The binder covers a mostly helical surface of a DUF86 domain-containing protein from Methylococcaceae, where exposed leucines lie among glutamates, threonines and arginines. It is an 82-residue minibinder that meets this surface with its third and fourth helices. Every structure and binding change described here comes from computation, and none is an experimental observation.

Target sequence: MSQMLLQTIEEAGVAVLTLCEGIEESEFAKSRLTRQEVCRQLGILGVAAHGLAPSMQAALPEIDWASWSNMAESEAKDNPRLWQVISVLVPETLMWLRVYRNQQPELFRTASV

Starting binder sequence: MTLKELLEELSEVLDELLSASEEEKEEAKNELIEVLEKIIKYNSRAIPLKDLVKRFLDDDDNIEEVVKIMRRFIKKVEKELQ

A model of the two together, with the target as the first chain:
């Protein structure tokens, strides 16, 4: 269901921000557990984004869905731009989810009942 | 208890974990999980911290980095409360 996938995306993104709070790229590079857990969460995020229906992705066009889908297919730990994903892509994705949650809350509701 | 009091308790349990003897370590890890579960009710951003304990603290070599991550979280949330 798209609503559950959007929730998974948001929760994984928030986890990445929590783990990286207060650190810079050099500290991140030296922090084995932080890197390991962040990469796990980015994988969860990427799989959820890849599973999201194209029509739902088109409804939130500011989010870079192609970048997230690529992470579902490869190891985040091997991404040479990993810090840019953490410091730019994740915050931007979460910001747009917040905008759309406020403007179009119907996208985030369970459709059944 | 308030969220501020729970963060103080978290800081104390982290100190206990760092100084725990081998016999004391499992209880310190259990206390850590209990405090984190209470904090999660106020701030769901703590959920990843509970996962870190469950996934990584069986290996004592991980204790220092886990504590460091949690102290950054404490500092961040305390700043937000001000």
């Amino acid at each position: 269901m798209s609503q559950m996938l959007l929730q998974t995306i948001e929760e994984a993104g928030v986890a990445v921000l929590t783990l990286c709070e207060g650190i810079e790229e050099s500290e991140f590079a030296k922090s084995r557990l932080t890197r390991q857990e962040v990469c796990r969460q980015l994988g969860i995020l990427g799989v959820a984004a890849h599973g999201l229906a194209p029509s739902m992705q088109a409804a939130l066009p500011e989010i870079d869905w192609a970048s997230w889908s690529n992470m579902a297919e490869s190891e985040a730990k091997d991404n040479p731009r990993l810090w840019q994903v953490i410091s730019v892509l994740v915050p931007e994705t979460l910001m747009w989810l917040r905008v759309y949650r406020n403007q179009q809350p119907e996208l985030f509701r369970t459709a059944s009942v | 208890m308030t969220l501020k009091e729970l963060l103080e308790e978290l800081s104390e349990v982290l100190d206990e974990l760092l100084s725990a003897s081998e016999e004391e370590k499992e209880e310190a890890k259990n206390e850590l999980i209990e405090v984190l579960e209470k904090i999660i009710k106020y701030n769901s951003r703590a959920i990843p911290l509970k996962d870190l304990v469950k996934r990584f603290l069986d290996d004592d070599d991980n204790i220092e980095e886990v504590v460091k991550i949690m102290r950054r979280f404490i500092k961040k949330v305390e700043k937000e409360l001000q």

At the start, the binder's third helix runs from the target's Ala15 and Thr18, past Leu19, to Leu33, Gln36, Glu37 and Arg40. Its fourth helix faces the target's Ser31 to Thr34 segment and the region from Glu21 to Glu27. Each round makes substitutions in the template, meaning the best design so far, and is compared with it.

In round 1, our model estimates that E65Y diminishes binding. The binder's Glu65, on the fourth helix, lies against the target's Ser31 and Leu33 and hydrogen-bonds to Thr34 and to the backbone from Arg32 to Thr34. Tyrosine keeps the Leu33 contact and the Thr34 bond but loses the backbone bonds, probably because a hydroxyl cannot match a carboxylate as an acceptor for backbone amides. The binder's Arg45 also loses its backbone hydrogen bond to Thr18.

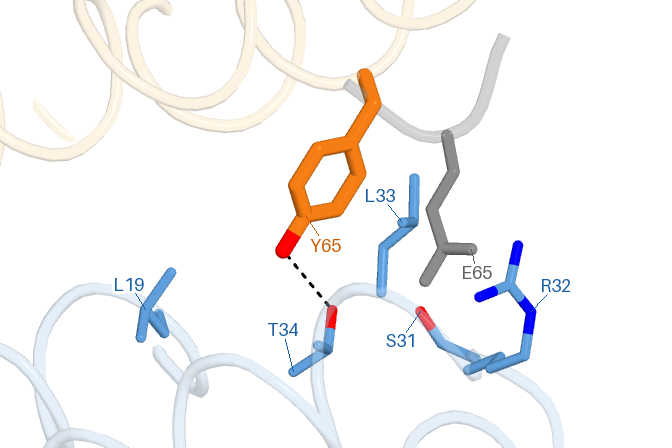
E65Y beside the target's Ser31 to Thr34, with the old side chain gray, the new one orange and target residues blue. Only one of the repeated predictions is pictured each time, with dashes for its possible hydrogen bonds; the text follows the consensus of the predictions, so the two can differ.

Where E65K is made, in round 2, predicted affinity falls sharply. The model cannot place this binder reliably, so there are no new contacts to interpret. Lysine's charged amine donates hydrogen bonds, which plausibly makes it a poor partner for the target backbone that glutamate engages.

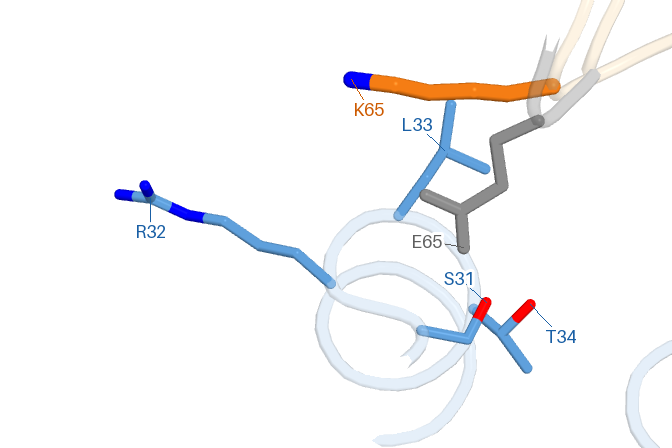
E65K with the target's Ser31, Arg32, Leu33 and Thr34.

For round 3, F56L, the model reports greatly impaired binding. The binder's Phe56, on the third helix, rests against the target's Leu33 and Gln36, and with leucine the complex has no dependable predicted arrangement. Leucine is also hydrophobic, so the size or flat face of the ring may be what matters.

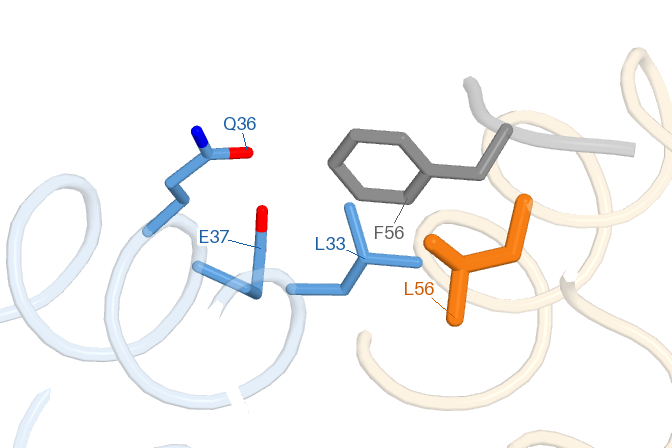
F56L with the target's Leu33, Gln36 and Glu37.

In round 4, V77R is predicted to strengthen binding greatly. The binder's Val77, late in the fourth helix, has no lasting contact with the target, whereas arginine reaches the target's Glu21 and forms a salt bridge. The binder's Lys76 gives up that glutamate, while its Arg45 pairs with it and gains a hydrogen bond and close contact with Thr18. A long, positive side chain seems well suited to this acidic loop. This design becomes the template.

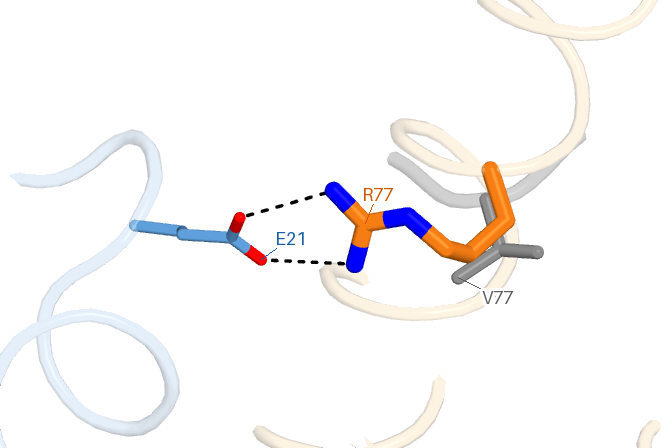
V77R with the target's Glu21.

Our model estimates that F73Y with R77I, in round 5, greatly diminishes binding. The binder's Phe73 touches the target's Thr18 from the fourth helix, and Arg77 pairs with Glu21, but neither replacement holds a contact. The binder's Arg45 also lets go of Thr18, which Leu49 now meets. Losing the salt bridge probably contributes, although the effects of the two substitutions cannot be separated.

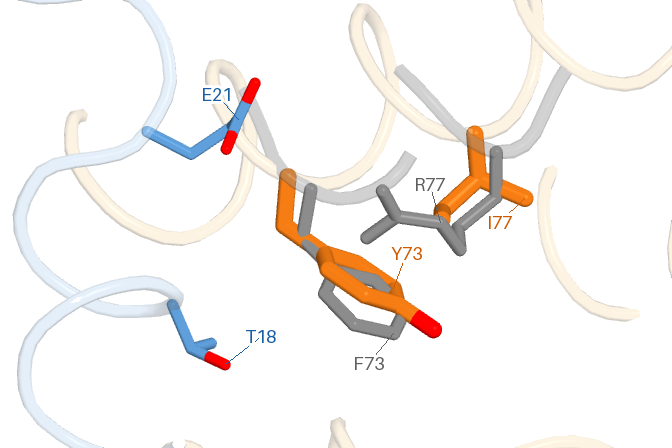
F73Y and R77I with the target's Thr18 and Glu21.

Where E27K and P48A are made together, in round 6, predicted affinity climbs. The binder's position 27, on the second helix, stays off the target with either side chain. On the third helix, Ala48 sits against the target's Ala15 and Thr18 just as proline does, so contacts do not explain the gain. Alanine may steady the helix and lysine may offer a more favorable overall charge, but neither is tested alone. Both are carried into the template.

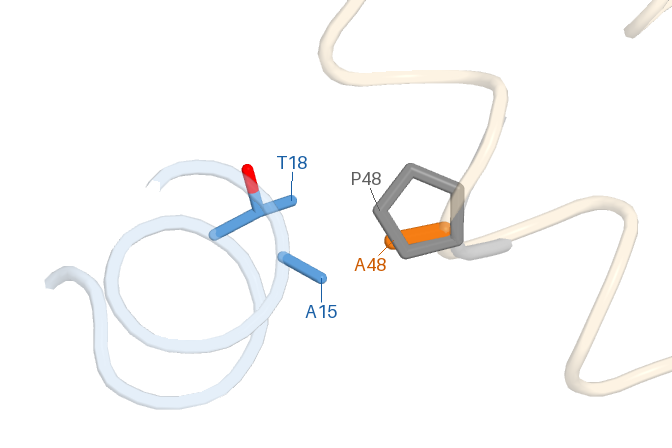
P48A with the target's Ala15 and Thr18.

The model's result for round 7, R77Y, is impaired binding. The binder's salt bridge to the target's Glu21 at this position is replaced by a glancing contact with Thr18, and its Leu52 comes away from Leu19 as Phe73 moves in. An uncharged ring apparently cannot make up for the lost ion pair.

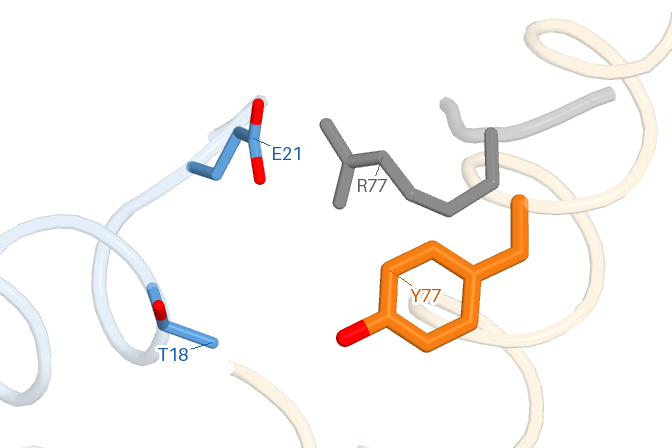
R77Y with the target's Thr18 and Glu21.

In round 8, R45V with F73L is predicted to weaken binding severely. At the binder's position 45, on the third helix, valine still touches the target's Thr18 but lacks arginine's hydrogen bond to it and salt bridge to Glu21. Leu73, like Phe73 in this template, only brushes those residues. The binder's Glu65 also loses its backbone bonds to Leu33 and Thr34. Either substitution, or both, could be responsible.

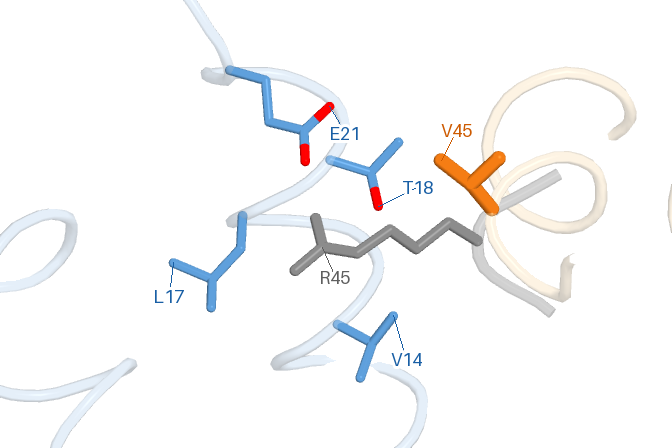
R45V with the target's Val14, Leu17, Thr18 and Glu21.

For round 9, our model estimates that E65D with R77A greatly diminishes binding. The binder's Asp65 touches the target's Leu33 but makes none of glutamate's hydrogen bonds, perhaps because it is too short to deliver the same charge to the site. Ala77 cannot reach Glu21, which pairs with the binder's Lys76 instead, and Arg72 loses its bond to the Glu21 backbone. How the loss divides between the substitutions is unknown.

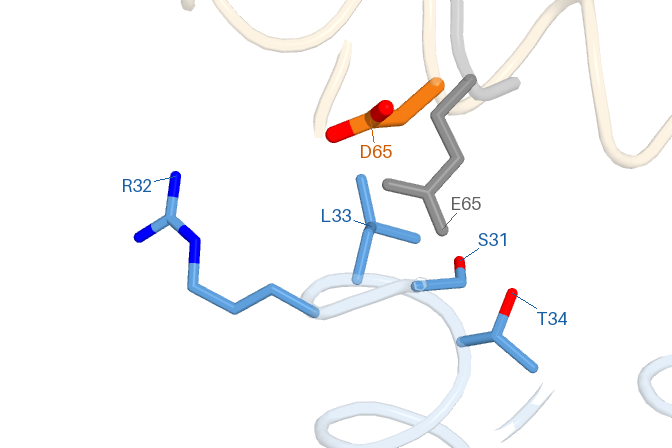
E65D with the target's Ser31, Arg32, Leu33 and Thr34.

Where L52E is made, in round 10, predicted affinity drops steeply. The binder's Leu52, in the middle of the third helix, nestles against the target's Leu19 and Glu37. Glutamate only skims Leu19 and Leu33, and the binder's Glu65 loses a hydrogen bond to Thr34. The likely cost is lost hydrophobic contact, compounded by a negative charge close to the target's Glu37.

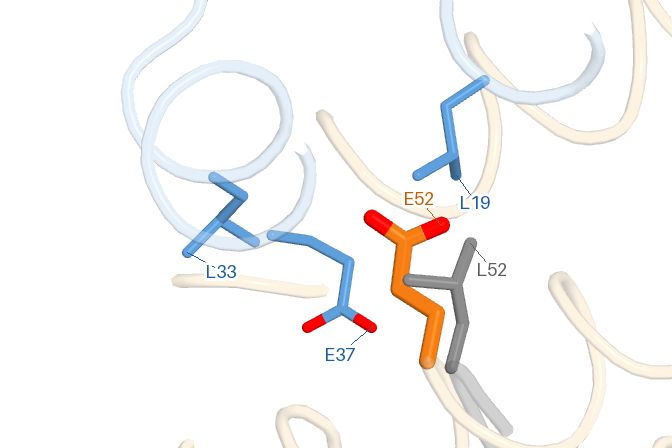
L52E with the target's Leu19, Leu33 and Glu37.

For round 11, K76L, the model reports essentially unaltered binding. In this template the binder's Lys76 leans on the target's Glu21 without a salt bridge, and leucine does the same, which suggests the charge is dispensable here. The binder's Glu80 comes near Glu21 and Arg45 loses its hydrogen bond to Thr18, with little net effect. The template keeps lysine.

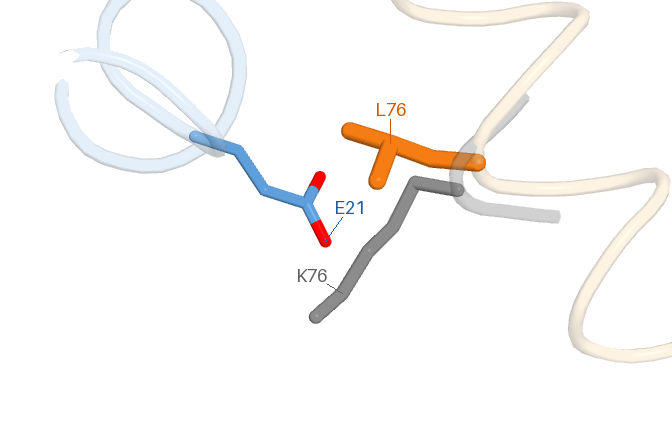
K76L with the target's Glu21.

In round 12, K68R is predicted to leave binding about the same. The binder's Lys68, on the fourth helix, forms a salt bridge with the target's Glu27, while arginine finds no regular partner. That pair seems to add little, as is common for salt bridges exposed to water. Lysine stays.

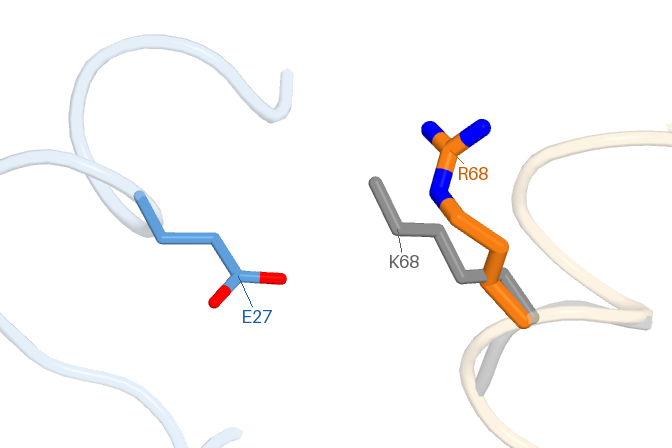
K68R with the target's Glu27.

Our model estimates that F56Y, in round 13, boosts binding. The binder's Phe56 now lies against the target's Leu33, Gln36 and Glu37. Tyrosine gives up Gln36, keeps the others and adds a hydrogen bond to Glu37. It probably succeeds by preserving the ring that leucine lacks while offering a hydroxyl to the nearby carboxylate. Tyr56 joins the template.

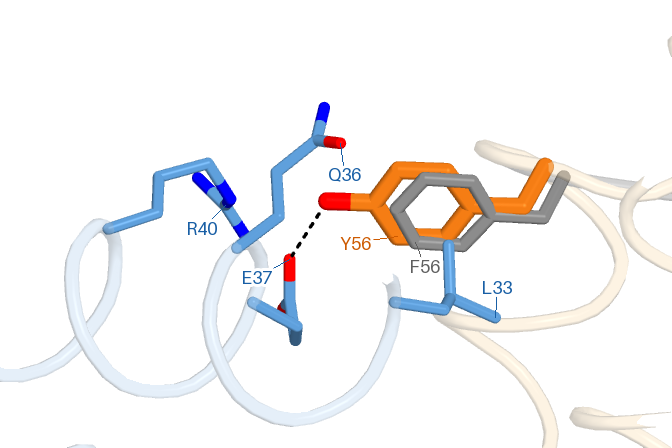
F56Y with the target's Leu33, Gln36, Glu37 and Arg40.

Where R77E is made, in round 14, predicted affinity slips. The binder's Glu77 makes no sustained contact, as expected of an acid facing the target's Glu21. The binder's Lys76 takes over the salt bridge, apparently without compensating in full, and its Ile69 loses touch with Leu19.

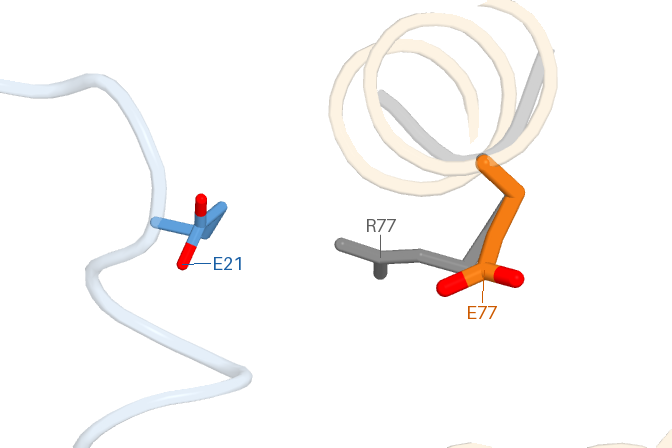
R77E with the target's Glu21.

The model's result for round 15, V66F, is little change in binding. Both side chains at this position on the binder's fourth helix only graze the target's Leu33, so the extra bulk seems to find no new surface. The binder's Lys68 parts from Glu27 and Ile69 from Leu19, while Glu65 gains a bond to the Arg32 backbone. Valine is retained.

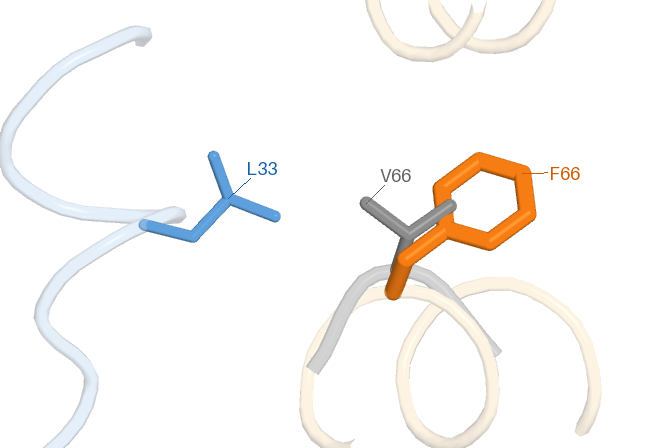
V66F with the target's Leu33.

In round 16, R45M is predicted to leave binding roughly unchanged. Methionine stays against the target's Thr18, where the binder's Leu49 joins it, but lacks arginine's hydrogen bond to Thr18 and salt bridge to Glu21. With Arg77 in place, a slender, flexible side chain appears sufficient at position 45. The template keeps arginine.

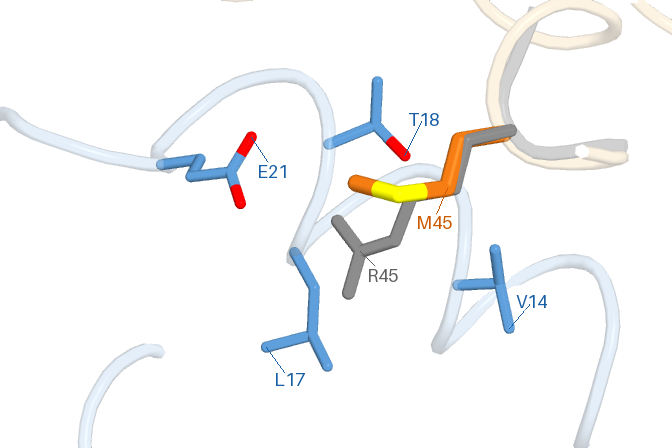
R45M with the target's Val14, Leu17, Thr18 and Glu21.

For round 17, our model estimates that R45W greatly diminishes binding. Tryptophan makes only light contact with the target's Val14 and Thr18, and the binder's Glu65 trades its bonds to Thr34 for bonds to Ser31 and the Arg32 backbone. Since methionine is tolerated, the missing charge is an unlikely explanation. More probably, the rigid, bulky ring fits badly and shifts the binder.

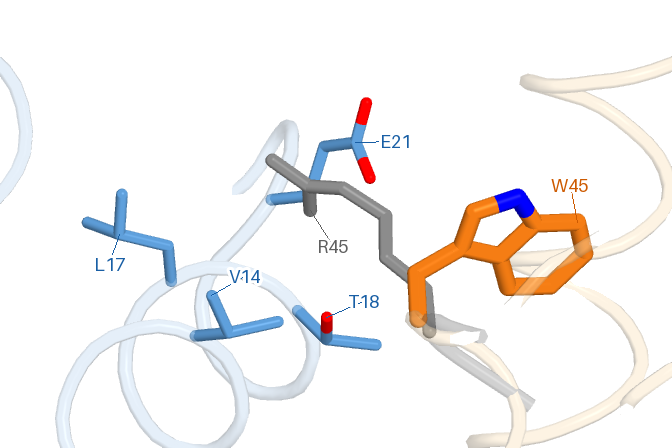
R45W with the target's Val14, Leu17, Thr18 and Glu21.

Where R77V restores the starting residue, in round 18, predicted affinity declines. Valine again falls short of the target's Glu21, and the binder's Arg45 loses both its salt bridge to that residue and its hydrogen bond to Thr18. The binder's Lys76 returns to Glu21, largely reversing the rearrangement of round 4 and supporting the value of arginine at position 77.

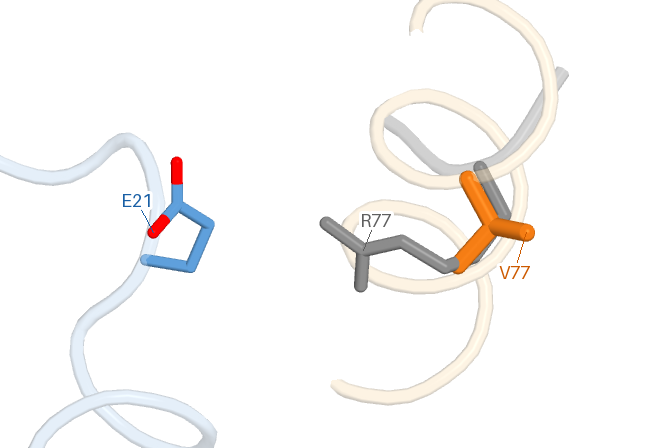
R77V with the target's Glu21.

The best design is the template from round 13, carrying E27K, P48A, F56Y and V77R. It is predicted to bind far better than the starting binder, with a confidently modelled interface.

Final binder sequence: MTLKELLEELSEVLDELLSASEEEKEKAKNELIEVLEKIIKYNSRAIALKDLVKRYLDDDDNIEEVVKIMRRFIKKREKELQ

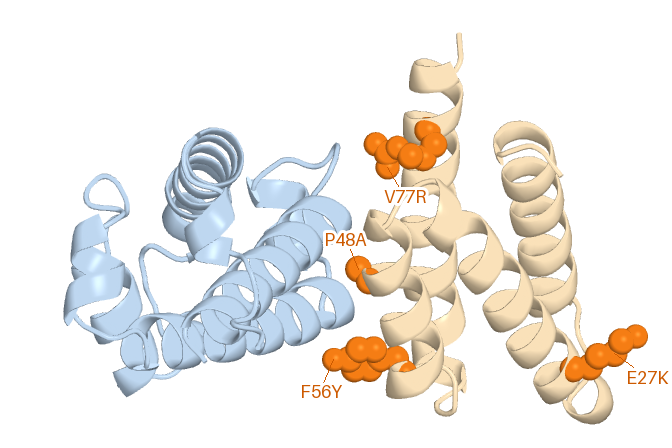
The final complex, with the target pale blue, the binder pale orange and side chains that differ from the start as orange spheres.

Against this target, the predictions favor a hydrophobic center flanked by well-placed polar groups. On the binder, they favor leucine at 52 against the target's Leu19, and an aromatic ring at 56 against Leu33, preferably tyrosine for its bond to Glu37. Position 65 is best as glutamate, accepting hydrogen bonds around the target's Leu33 and Thr34, and position 77 as arginine, reaching Glu21. Position 45 suits a long, flexible side chain along Thr18, either arginine or methionine. Lys27 and Ala48 are favored as a pair, while positions 66, 68 and 76 tolerate the substitutions tried.

The predictions argue against an acid at 52, leucine at 56, tyrosine or lysine at 65, tryptophan at 45, and uncharged or acidic replacements at 77. Val45, Asp65 and the substitutions at 73 appear only in unfavorable pairs, so their individual costs remain uncertain.